The target is the high-potential iron-sulfur protein of Rhodovibrio.

Target sequence: MSRRGFFGRAFATGAVALGAAKILSSREAHAQKAPKQAVQYQENPKGDQHCANCQFWIAPEGGSEMGQCQIVQGEISPDAWCNLWAKA

Starting nanobody, numbered sequentially along the chain: EVQLVESGGGLVQAGGSLRLSCAASGFDSDHSLWTWYRQAPGKEREWVAAIDYYGVTLYADSVKGRFTISRDNSKNTVYLQMNSLKPEDTAVYYCNVILYGRGEPPLSYWGQGTQVTVSS

This is the structural model for those sequences.
């Protein structure tokens, strides 16, 4: 039950049409991630900064080379960078 | 709690202009990524423009040169100026903010959307 309609509010009104009024906002179900284009993503480090030393880095499993990011969509190279970088 | 309120949508003739606003309240982080997305009927939501914490602006190729994103920090509001509008710009436009502070998980918030309709 990961539902946190920001207006449990709407459910007060929708209590009526609720059966049919699906909650389309699923902010609490998934964090919507930004596309690489929106954050100046580059495949190379910027100085000493790179995804593998960023606080938002999600390390790959097993022998996989590519990981993920809490904020940015898609497969993320550990040597990449974006303008949201923050030291871990 | 964080709330985003979009405004400025409407019906406009091709070649015209609209200015969308996204006013925010209820957050206390100064690190934010503001993004406009749009979704036309039957299509997936697509990214339109972004402005980062430092004020750097980025645009999708389909709107580059016609749309301008800007921010007024004193009003906690982000704008999307849309010029030279085309029928293919018809969509519901959504404002999104991602808040990311040091040592805290990122949080993402959406507005309800505002309809833009461009008639030929």
């Amino acid at each position: 039950m990961s539902r946190r309609g920001f207006f449990g509010r709407a459910f007060a009104t929708g209590a009526v049409a609720l059966g049919a009024a699906k909650i389309l906002s699923s902010r609490e179900a998934h964090a919507q991630k930004a596309p690489k284009q929106a954050v100046q993503y580059q495949e190379n480090p910027k100085g000493d900064q790179h995804c593998a030393n960023c606080q938002f880095w999600i390390a790959p499993e097993g022998g996989s080379e590519m990981g993920q990011c809490q904020i940015v969509q898609g497969e993320i190279s550990p040597d990449a960078w974006c303008n949201l970088w923050a030291k871990a | 709690e964080v709330q985003l309120v979009e405004s400025g949508g409407g019906l406009v003739q091709a070649g015209g202009s609209l200015r969308l606003s996204c006013a925010a309240s209820g957050f206390d982080s100064d690190h934010s990524l503001w993004t406009w997305y749009r979704q036309a009927p039957g299509k997936e939501r697509e990214w339109v423009a972004a402005i980062d914490y430092y004020g750097v602006t980025l645009y999708a190729d389909s709107v580059k040169g016609r749309f301008t994103i800007s921010r007024d920090n004193s009003k906690n509001t982000v704008y999307l100026q849309m010029n030279s509008l085309k029928p293919e710009d018809t969509a519901v436009y959504y404002c999104n903010v991602i808040l990311y502070g040091r040592g805290e998980p990122p949080l993402s918030y959406w507005g309800q959307g505002t309809q833009v309709t461009v008639s030929s």

Every structure and binding outcome here comes from prediction, and none has been measured.

## Variant 1: four positions in CDR3

With p.Ile98Thr/p.Tyr100His/p.Arg102Val/p.Pro106Thr, predicted binding is far weaker than for the starting nanobody, which remains the template (the best design so far). In the template, Ile98, Tyr100 and Pro106 all rest against the target's Ile71, and the latter two also reach its Phe56, while Arg102 only grazes the target. The variant has no reliable pose. Polar side chains probably suit this hydrophobic patch poorly, though no one substitution can be blamed.

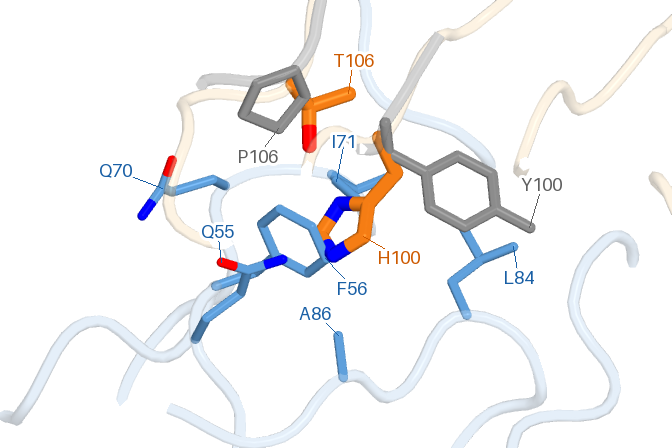
The binder's p.Tyr100His/p.Pro106Thr, laid onto the template's pose, with old side chains in gray, new ones in orange and target residues including Phe56, Ile71 and Leu84 in blue. The close-ups each come from a single predicted structure, whose polar contacts are dashed; a bond that most other predictions lack is treated as absent in the text.

## Variant 2: positions 50, 98 and 103

Computed binding falls sharply with p.Ala50Ile/p.Ile98Phe/p.Gly103Gln. The template's Ala50 sits against the target's Ala38, its Ile98 meets Ile71, and its Gly103 backbone hydrogen-bonds to Gln55. All three replacements are bulkier, so crowding is plausible, but the model cannot place the variant confidently enough to show it.

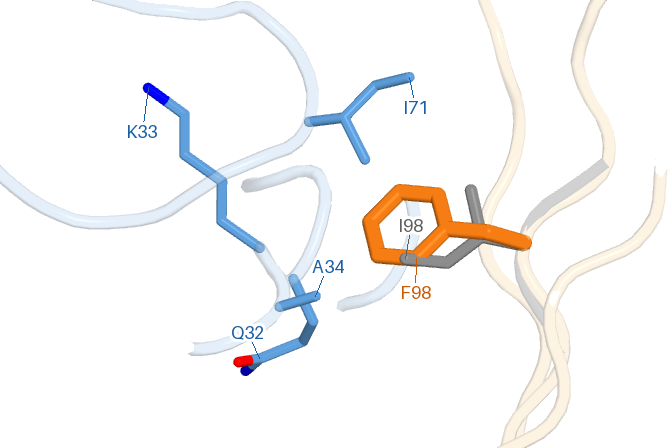
The binder's p.Ile98Phe, laid onto the template's pose, near target Lys33 and Ile71.

## Variant 3: positions 58 and 102

The pair p.Leu58Phe/p.Arg102Leu leaves predicted binding about level, and the template stays. In CDR2, Phe58 keeps leucine's contacts with the target's Ala38 and Gln40 but loses Val39. Binder residue 102 only brushes the target's Gln55 either way. Extra hydrophobic surface seems to buy little here.

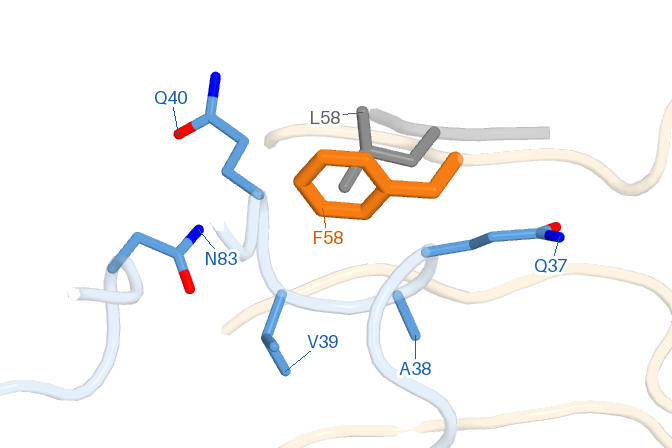
The binder's p.Leu58Phe beside target Ala38, Val39 and Gln40.

## Variant 4: positions 98 and 106

The substitutions p.Ile98Val/p.Pro106Ala are expected to hurt binding and are not kept. No dependable pose emerges. Both trim side chains that lay against the target's Ile71, and alanine also lacks the ring that stiffens the loop. Staying nonpolar is apparently not enough, and size or shape may matter too.

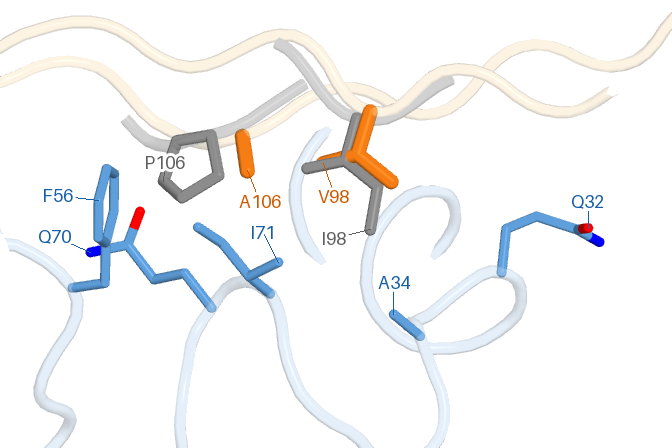
The binder's p.Ile98Val/p.Pro106Ala near target Phe56, Gln70 and Ile71.

## Variant 5: positions 31 and 58

Predicted binding is stronger with p.His31Arg/p.Leu58Ser, which becomes the template. Binder residue 31, in CDR1, has no lasting target contact before or after. Leu58 lay across the target's Ala38, Val39 and Gln40, whereas Ser58 hydrogen-bonds to the backbone of its Gln37. A small hydroxyl may suit the exposed backbone of this short helix, although the two substitutions are not tested apart.

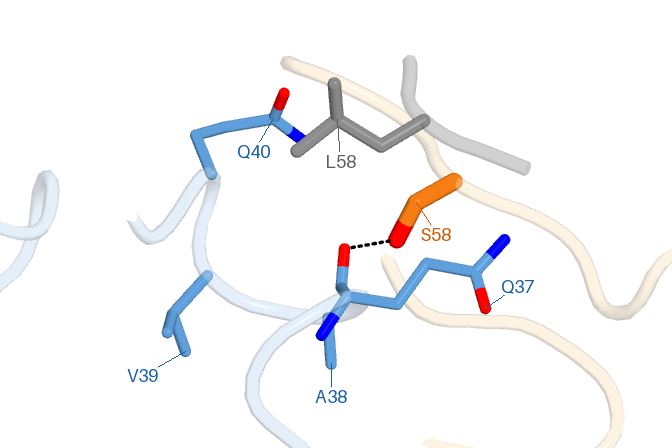
The binder's p.Leu58Ser alongside target residues Gln37 to Gln40.

## Variant 6: positions 103 and 104

Computed binding hardly moves with p.Gly103Leu/p.Glu104Asp, so neither is adopted. In the current template, Gly103 and Glu104 only skim the target around Gln55, and their replacements make no stable contact. This part of CDR3 seems to have had little to lose.

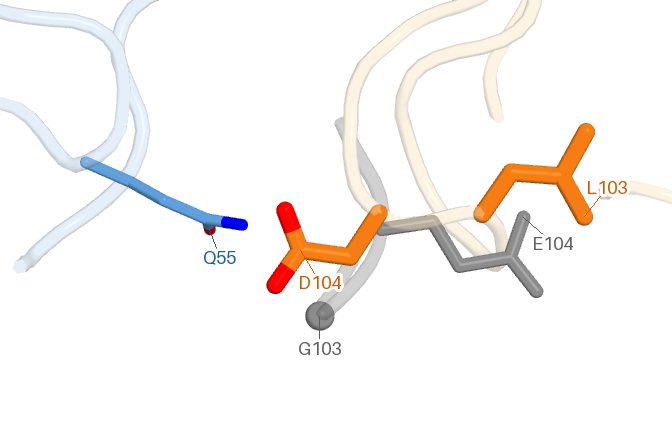
The binder's p.Gly103Leu/p.Glu104Asp near target Gln55.

## Variant 7: positions 53, 54 and 104

With p.Tyr53His/p.Tyr54Lys/p.Glu104Arg, computed binding goes up, and all three carry forward. Where the binder's Tyr54 simply leaned on the target's Asn83, Lys54 also hydrogen-bonds to it, backbone included. A flexible side chain tipped with a donor is a natural partner for these carbonyl groups, making it the likeliest contributor.

The binder's His53 now grazes the target's Asn83 and Leu84, and its Arg104 stays marginal at Gln55. Elsewhere, its Ile98 picks up the target's Lys33.

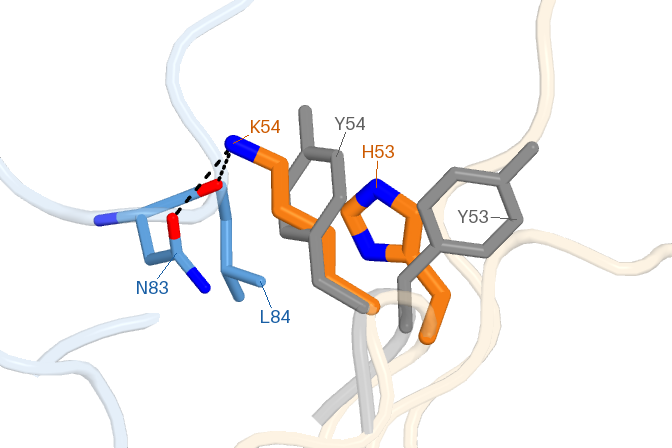
The binder's p.Tyr53His/p.Tyr54Lys at target Asn83 and Leu84, with the old binder laid onto the new pose.

## Variant 8: positions 33 and 56

Predicted binding drops steeply with p.Leu33Tyr/p.Val56His, and the template is retained. Its Leu33, in CDR1, lies just within reach of the target's Ala34, Ala38, Val39 and Leu84, while its Val56, in CDR2, rests on Gln40. The variant yields no trustworthy pose. Either new ring could be too large for its space.

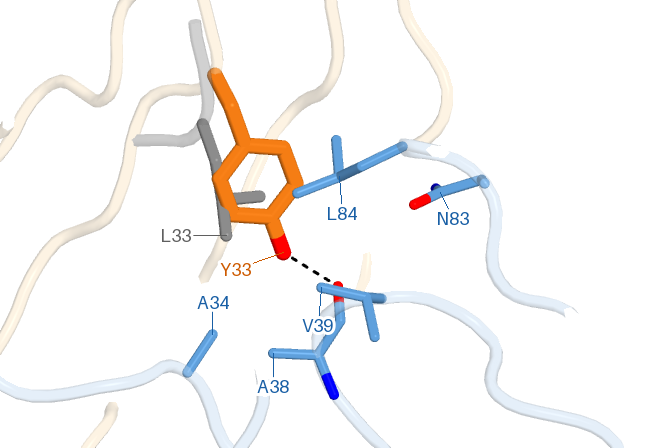
The binder's p.Leu33Tyr among target Ala34, Ala38, Val39 and Leu84.

## Variant 9: positions 29, 34, 100 and 101

The set p.Ser29Val/p.Trp34Val/p.Tyr100Leu/p.Gly101Phe is expected to help binding and gives the next template. Neither CDR1 position holds a steady target contact, before or after. In CDR3, Leu100 gives up tyrosine's contact with the target's Phe56 but keeps Ile71 and Leu84, good partners for an aliphatic side chain. Phe101 gains a hydrogen bond to the target's Gln55 through its own backbone.

The pose also shifts. The binder's His53 settles on the target's Leu84, and its Arg102 hydrogen-bonds to Gln55 and the Lys87 backbone. The gain may come from this overall reseating.

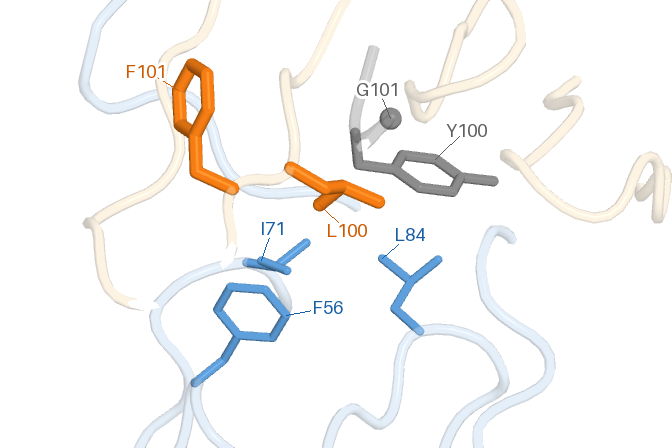
The binder's p.Tyr100Leu/p.Gly101Phe with target Phe56, Ile71 and Leu84.

## Variant 10: positions 54, 104 and 108

For p.Lys54Tyr/p.Arg104His/p.Ser108Tyr, predicted binding is much weaker, so the set is dropped. The restored Tyr54 still touches the target's Asn83 but lacks lysine's hydrogen bonds. The binder does gain others, from the His104 backbone to the target's Gln55 and from Tyr108 to the target's Gln70 backbone. The result suggests that the bonds to Asn83 are worth more, though the bulk of Tyr108 could also carry a cost.

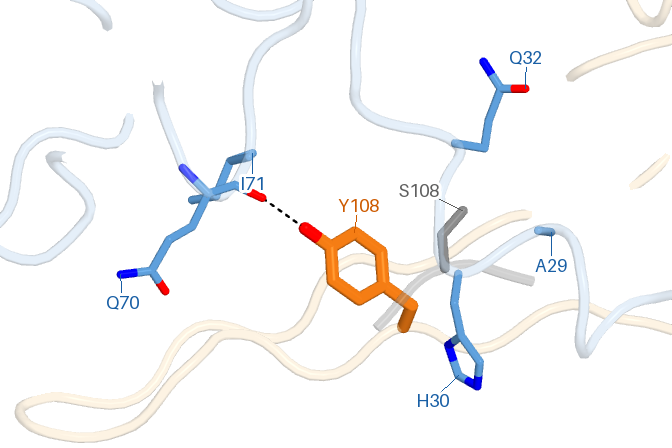
The binder's p.Ser108Tyr near target Gln32, Gln70 and Ile71.

## Variant 11: positions 53, 54, 56 and 107

Computed binding goes far down with p.His53Phe/p.Lys54Gly/p.Val56Thr/p.Leu107Glu, and the template stands. Phe53 and Thr56 preserve the contacts with the target's Leu84 and Gln40, and Glu107 gives up only a faint touch on its His30. Gly54, with no side chain, loses the target's Asn83 entirely, which is the most obvious suspect. The binder's Pro106 also leaves the target's Ile71, and its Gly103 loses a backbone bond to Gln55.

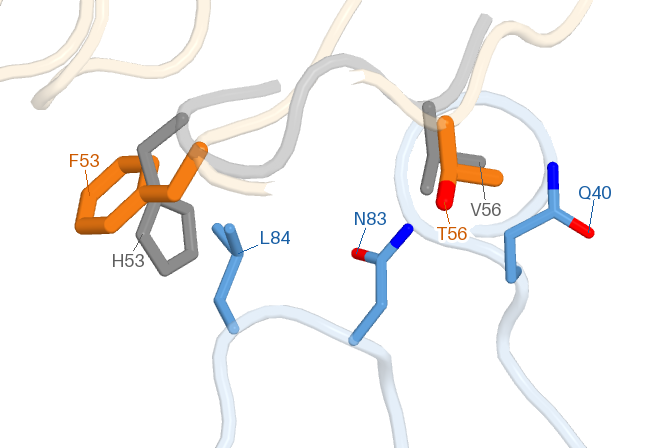
The binder's p.His53Phe/p.Val56Thr with target Gln40, Asn83 and Leu84.

## Variant 12: positions 32 and 107

The pair p.Ser32Asn/p.Leu107Glu strengthens predicted binding and is carried forward. Neither new residue has a steady target contact. The pose moves, bringing the binder's Ser108 against the target's Gln32, while hydrogen bonds from binder Arg45 to Gln32 and from binder Gly103 to Gln55 disappear. These contacts do not explain the gain. Still, Glu107 is tolerated here, so it is unlikely to have caused the previous variant's drop alone.

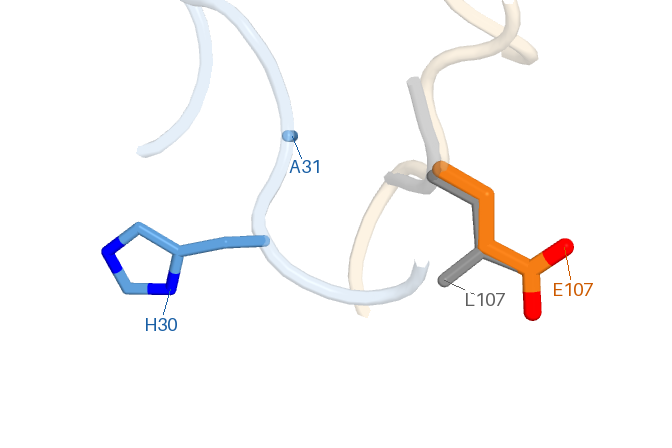
The binder's p.Leu107Glu near target His30 and Ala31.

## Variant 13: positions 53 and 56

Predicted binding is essentially unchanged by p.His53Tyr/p.Val56Thr, and the template stays. Tyr53 rests on the target's Leu84 as histidine did. Thr56, close to valine in shape, keeps the target's Gln40 and adds a hydrogen bond to its Asn83. The binder's Leu33 and Asp52 gain contact with Leu84, but its Pro106 slips off Ile71, so gains and losses may cancel. This tolerance points further toward Gly54 as the trouble in variant 11.

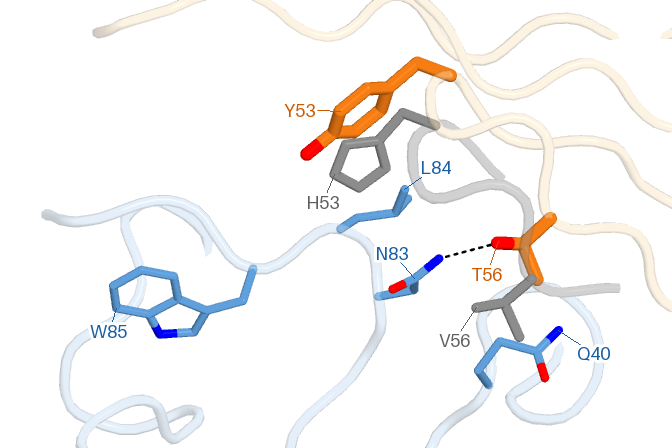
The binder's p.His53Tyr/p.Val56Thr beside target Gln40, Asn83 and Leu84.

## Variant 14: positions 101 and 102

With p.Phe101Asn/p.Arg102Leu, computed binding holds about steady, and neither is kept. Asn101 loses the backbone hydrogen bond to the target's Gln55. Leu102 lies against Gln55, without arginine's bonds to it or to the target's Lys87. The binder's Gly103 regains its backbone bond to Gln55, perhaps compensating. This loop seems able to meet Gln55 in several ways.

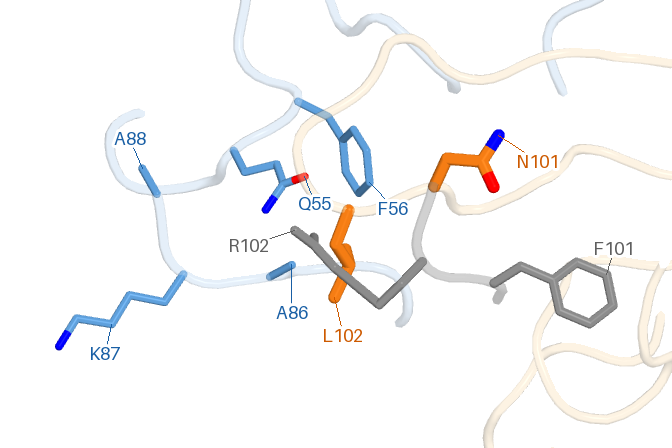
The binder's p.Phe101Asn/p.Arg102Leu near target Gln55, Phe56 and Lys87.

## Variant 15: positions 33, 58 and 59

The combination p.Leu33Ile/p.Ser58Arg/p.Tyr59Leu is expected to hurt binding badly and is discarded. By now the template's Ser58 hydrogen-bonds to the target's Ala38 backbone, and its Tyr59 backbone bonds to Gln37. The longer Arg58 reaches the Gln37 backbone and Gln40 instead, Leu59 loses contact, and Ile33 presses on Leu84. The pose shifts and the binder's Lys54 lets go of the target's Asn83, plausibly costing more than the new contacts return.

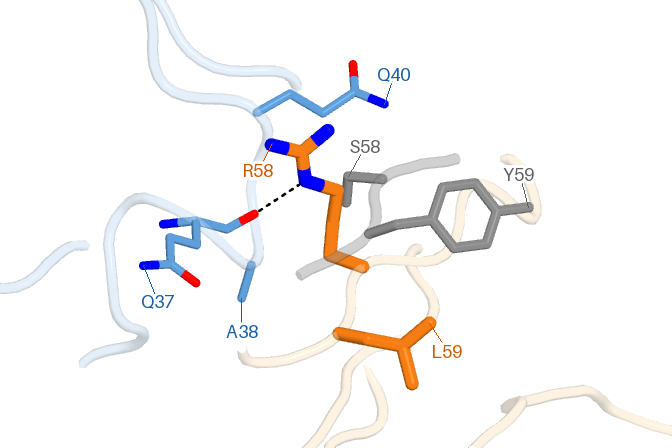
The binder's p.Ser58Arg/p.Tyr59Leu at target Gln37, Ala38 and Gln40.

## Variant 16: positions 98, 104 and 106

Predicted binding is far weaker with p.Ile98Lys/p.Arg104Ser/p.Pro106Gln, leaving the template in place. Lys98 still reaches the target's Ile71 but loses its Lys33. Gln106 keeps the target's Phe56 and hydrogen-bonds to its Gln70, yet leaves Ile71. Ser104 loses only a marginal contact.

Charged and polar groups are probably poor cover for the hydrophobic patch. In the shifted pose, the binder's Lys54 also loses part of its hold on the target's Asn83, and its Ser108 leaves Gln32.

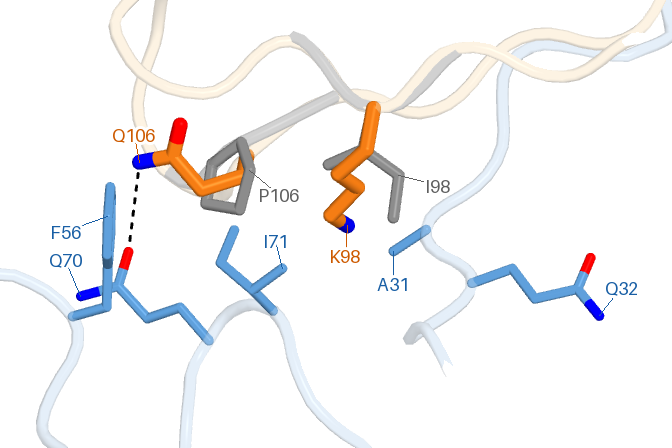
The binder's p.Ile98Lys/p.Pro106Gln near target Phe56, Gln70 and Ile71, with the old binder laid onto the new pose.

## Variant 17: positions 33 and 107

Computed binding falls a long way with p.Leu33Trp/p.Glu107Tyr, which is not adopted. Binder residue 107 has no steady contact in either form. Trp33 sits firmly against the target's Ala34, Ala38, Val39 and Leu84, which leucine only brushed. However, the pose moves, the binder's His53 leaves Leu84, and its Lys54 loses the hydrogen bonds to Asn83. The large indole may fill its space at the price of displacing CDR2.

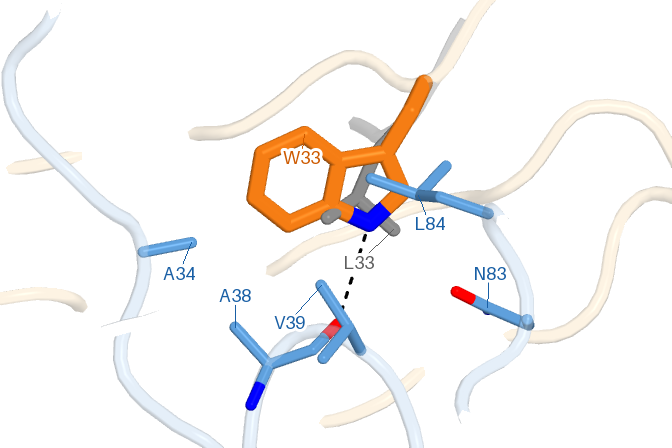
The binder's p.Leu33Trp among target Ala34, Ala38, Val39 and Leu84.

## What the predictions favor

The best design is variant 12, which combines the substitutions of variants 5, 7, 9 and 12. It has a confidently modelled interface and far stronger predicted binding than the starting nanobody.

Final sequence: EVQLVESGGGLVQAGGSLRLSCAASGFDVDRNLVTWYRQAPGKEREWVAAIDHKGVTSYADSVKGRFTISRDNSKNTVYLQMNSLKPEDTAVYYCNVILLFRGRPPESYWGQGTQVTVSS

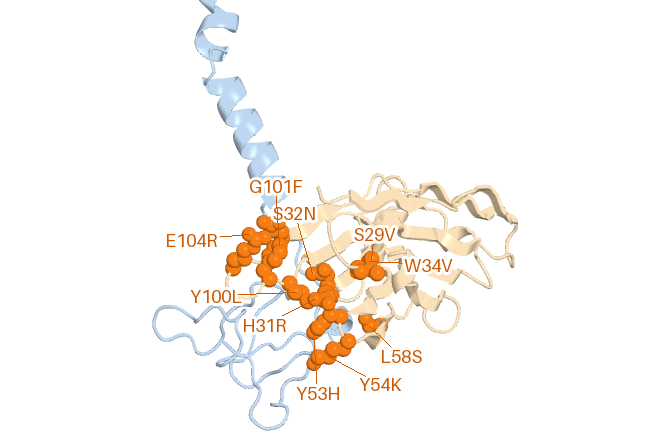
The final complex, with the target in pale blue, the binder in pale orange and side chains that differ from the start as orange spheres.

The predictions favor nonpolar cover for the target's Phe56, Ile71 and Leu84, supplied by the binder's Ile98, Leu100 and Pro106, with a ring such as His53 also on Leu84. At the target's Asn83 they favor hydrogen-bonding partners, namely the binder's Asp52 and Lys54. Weakening the Lys54 link repeatedly accompanies large predicted losses.

Along the target's Gln37 to Gln40, the favored binder residues are compact: Ala50, Ser58 with its hydroxyl, and valine or threonine at 56. They are flanked by framework Trp47 and a backbone bond from Tyr59. The binder's Ser108 and Trp110 cover the target's Gln32, while positions 101 to 104, near Gln55, are more forgiving.

Because substitutions always come in groups, the cautions are inferences. The predictions argue against replacing the binder's Ile98 or Pro106, removing its Lys54, or changing its Leu33, particularly to a large aromatic. New contacts appear to be of little value when they pull CDR2 away from the target's Asn83.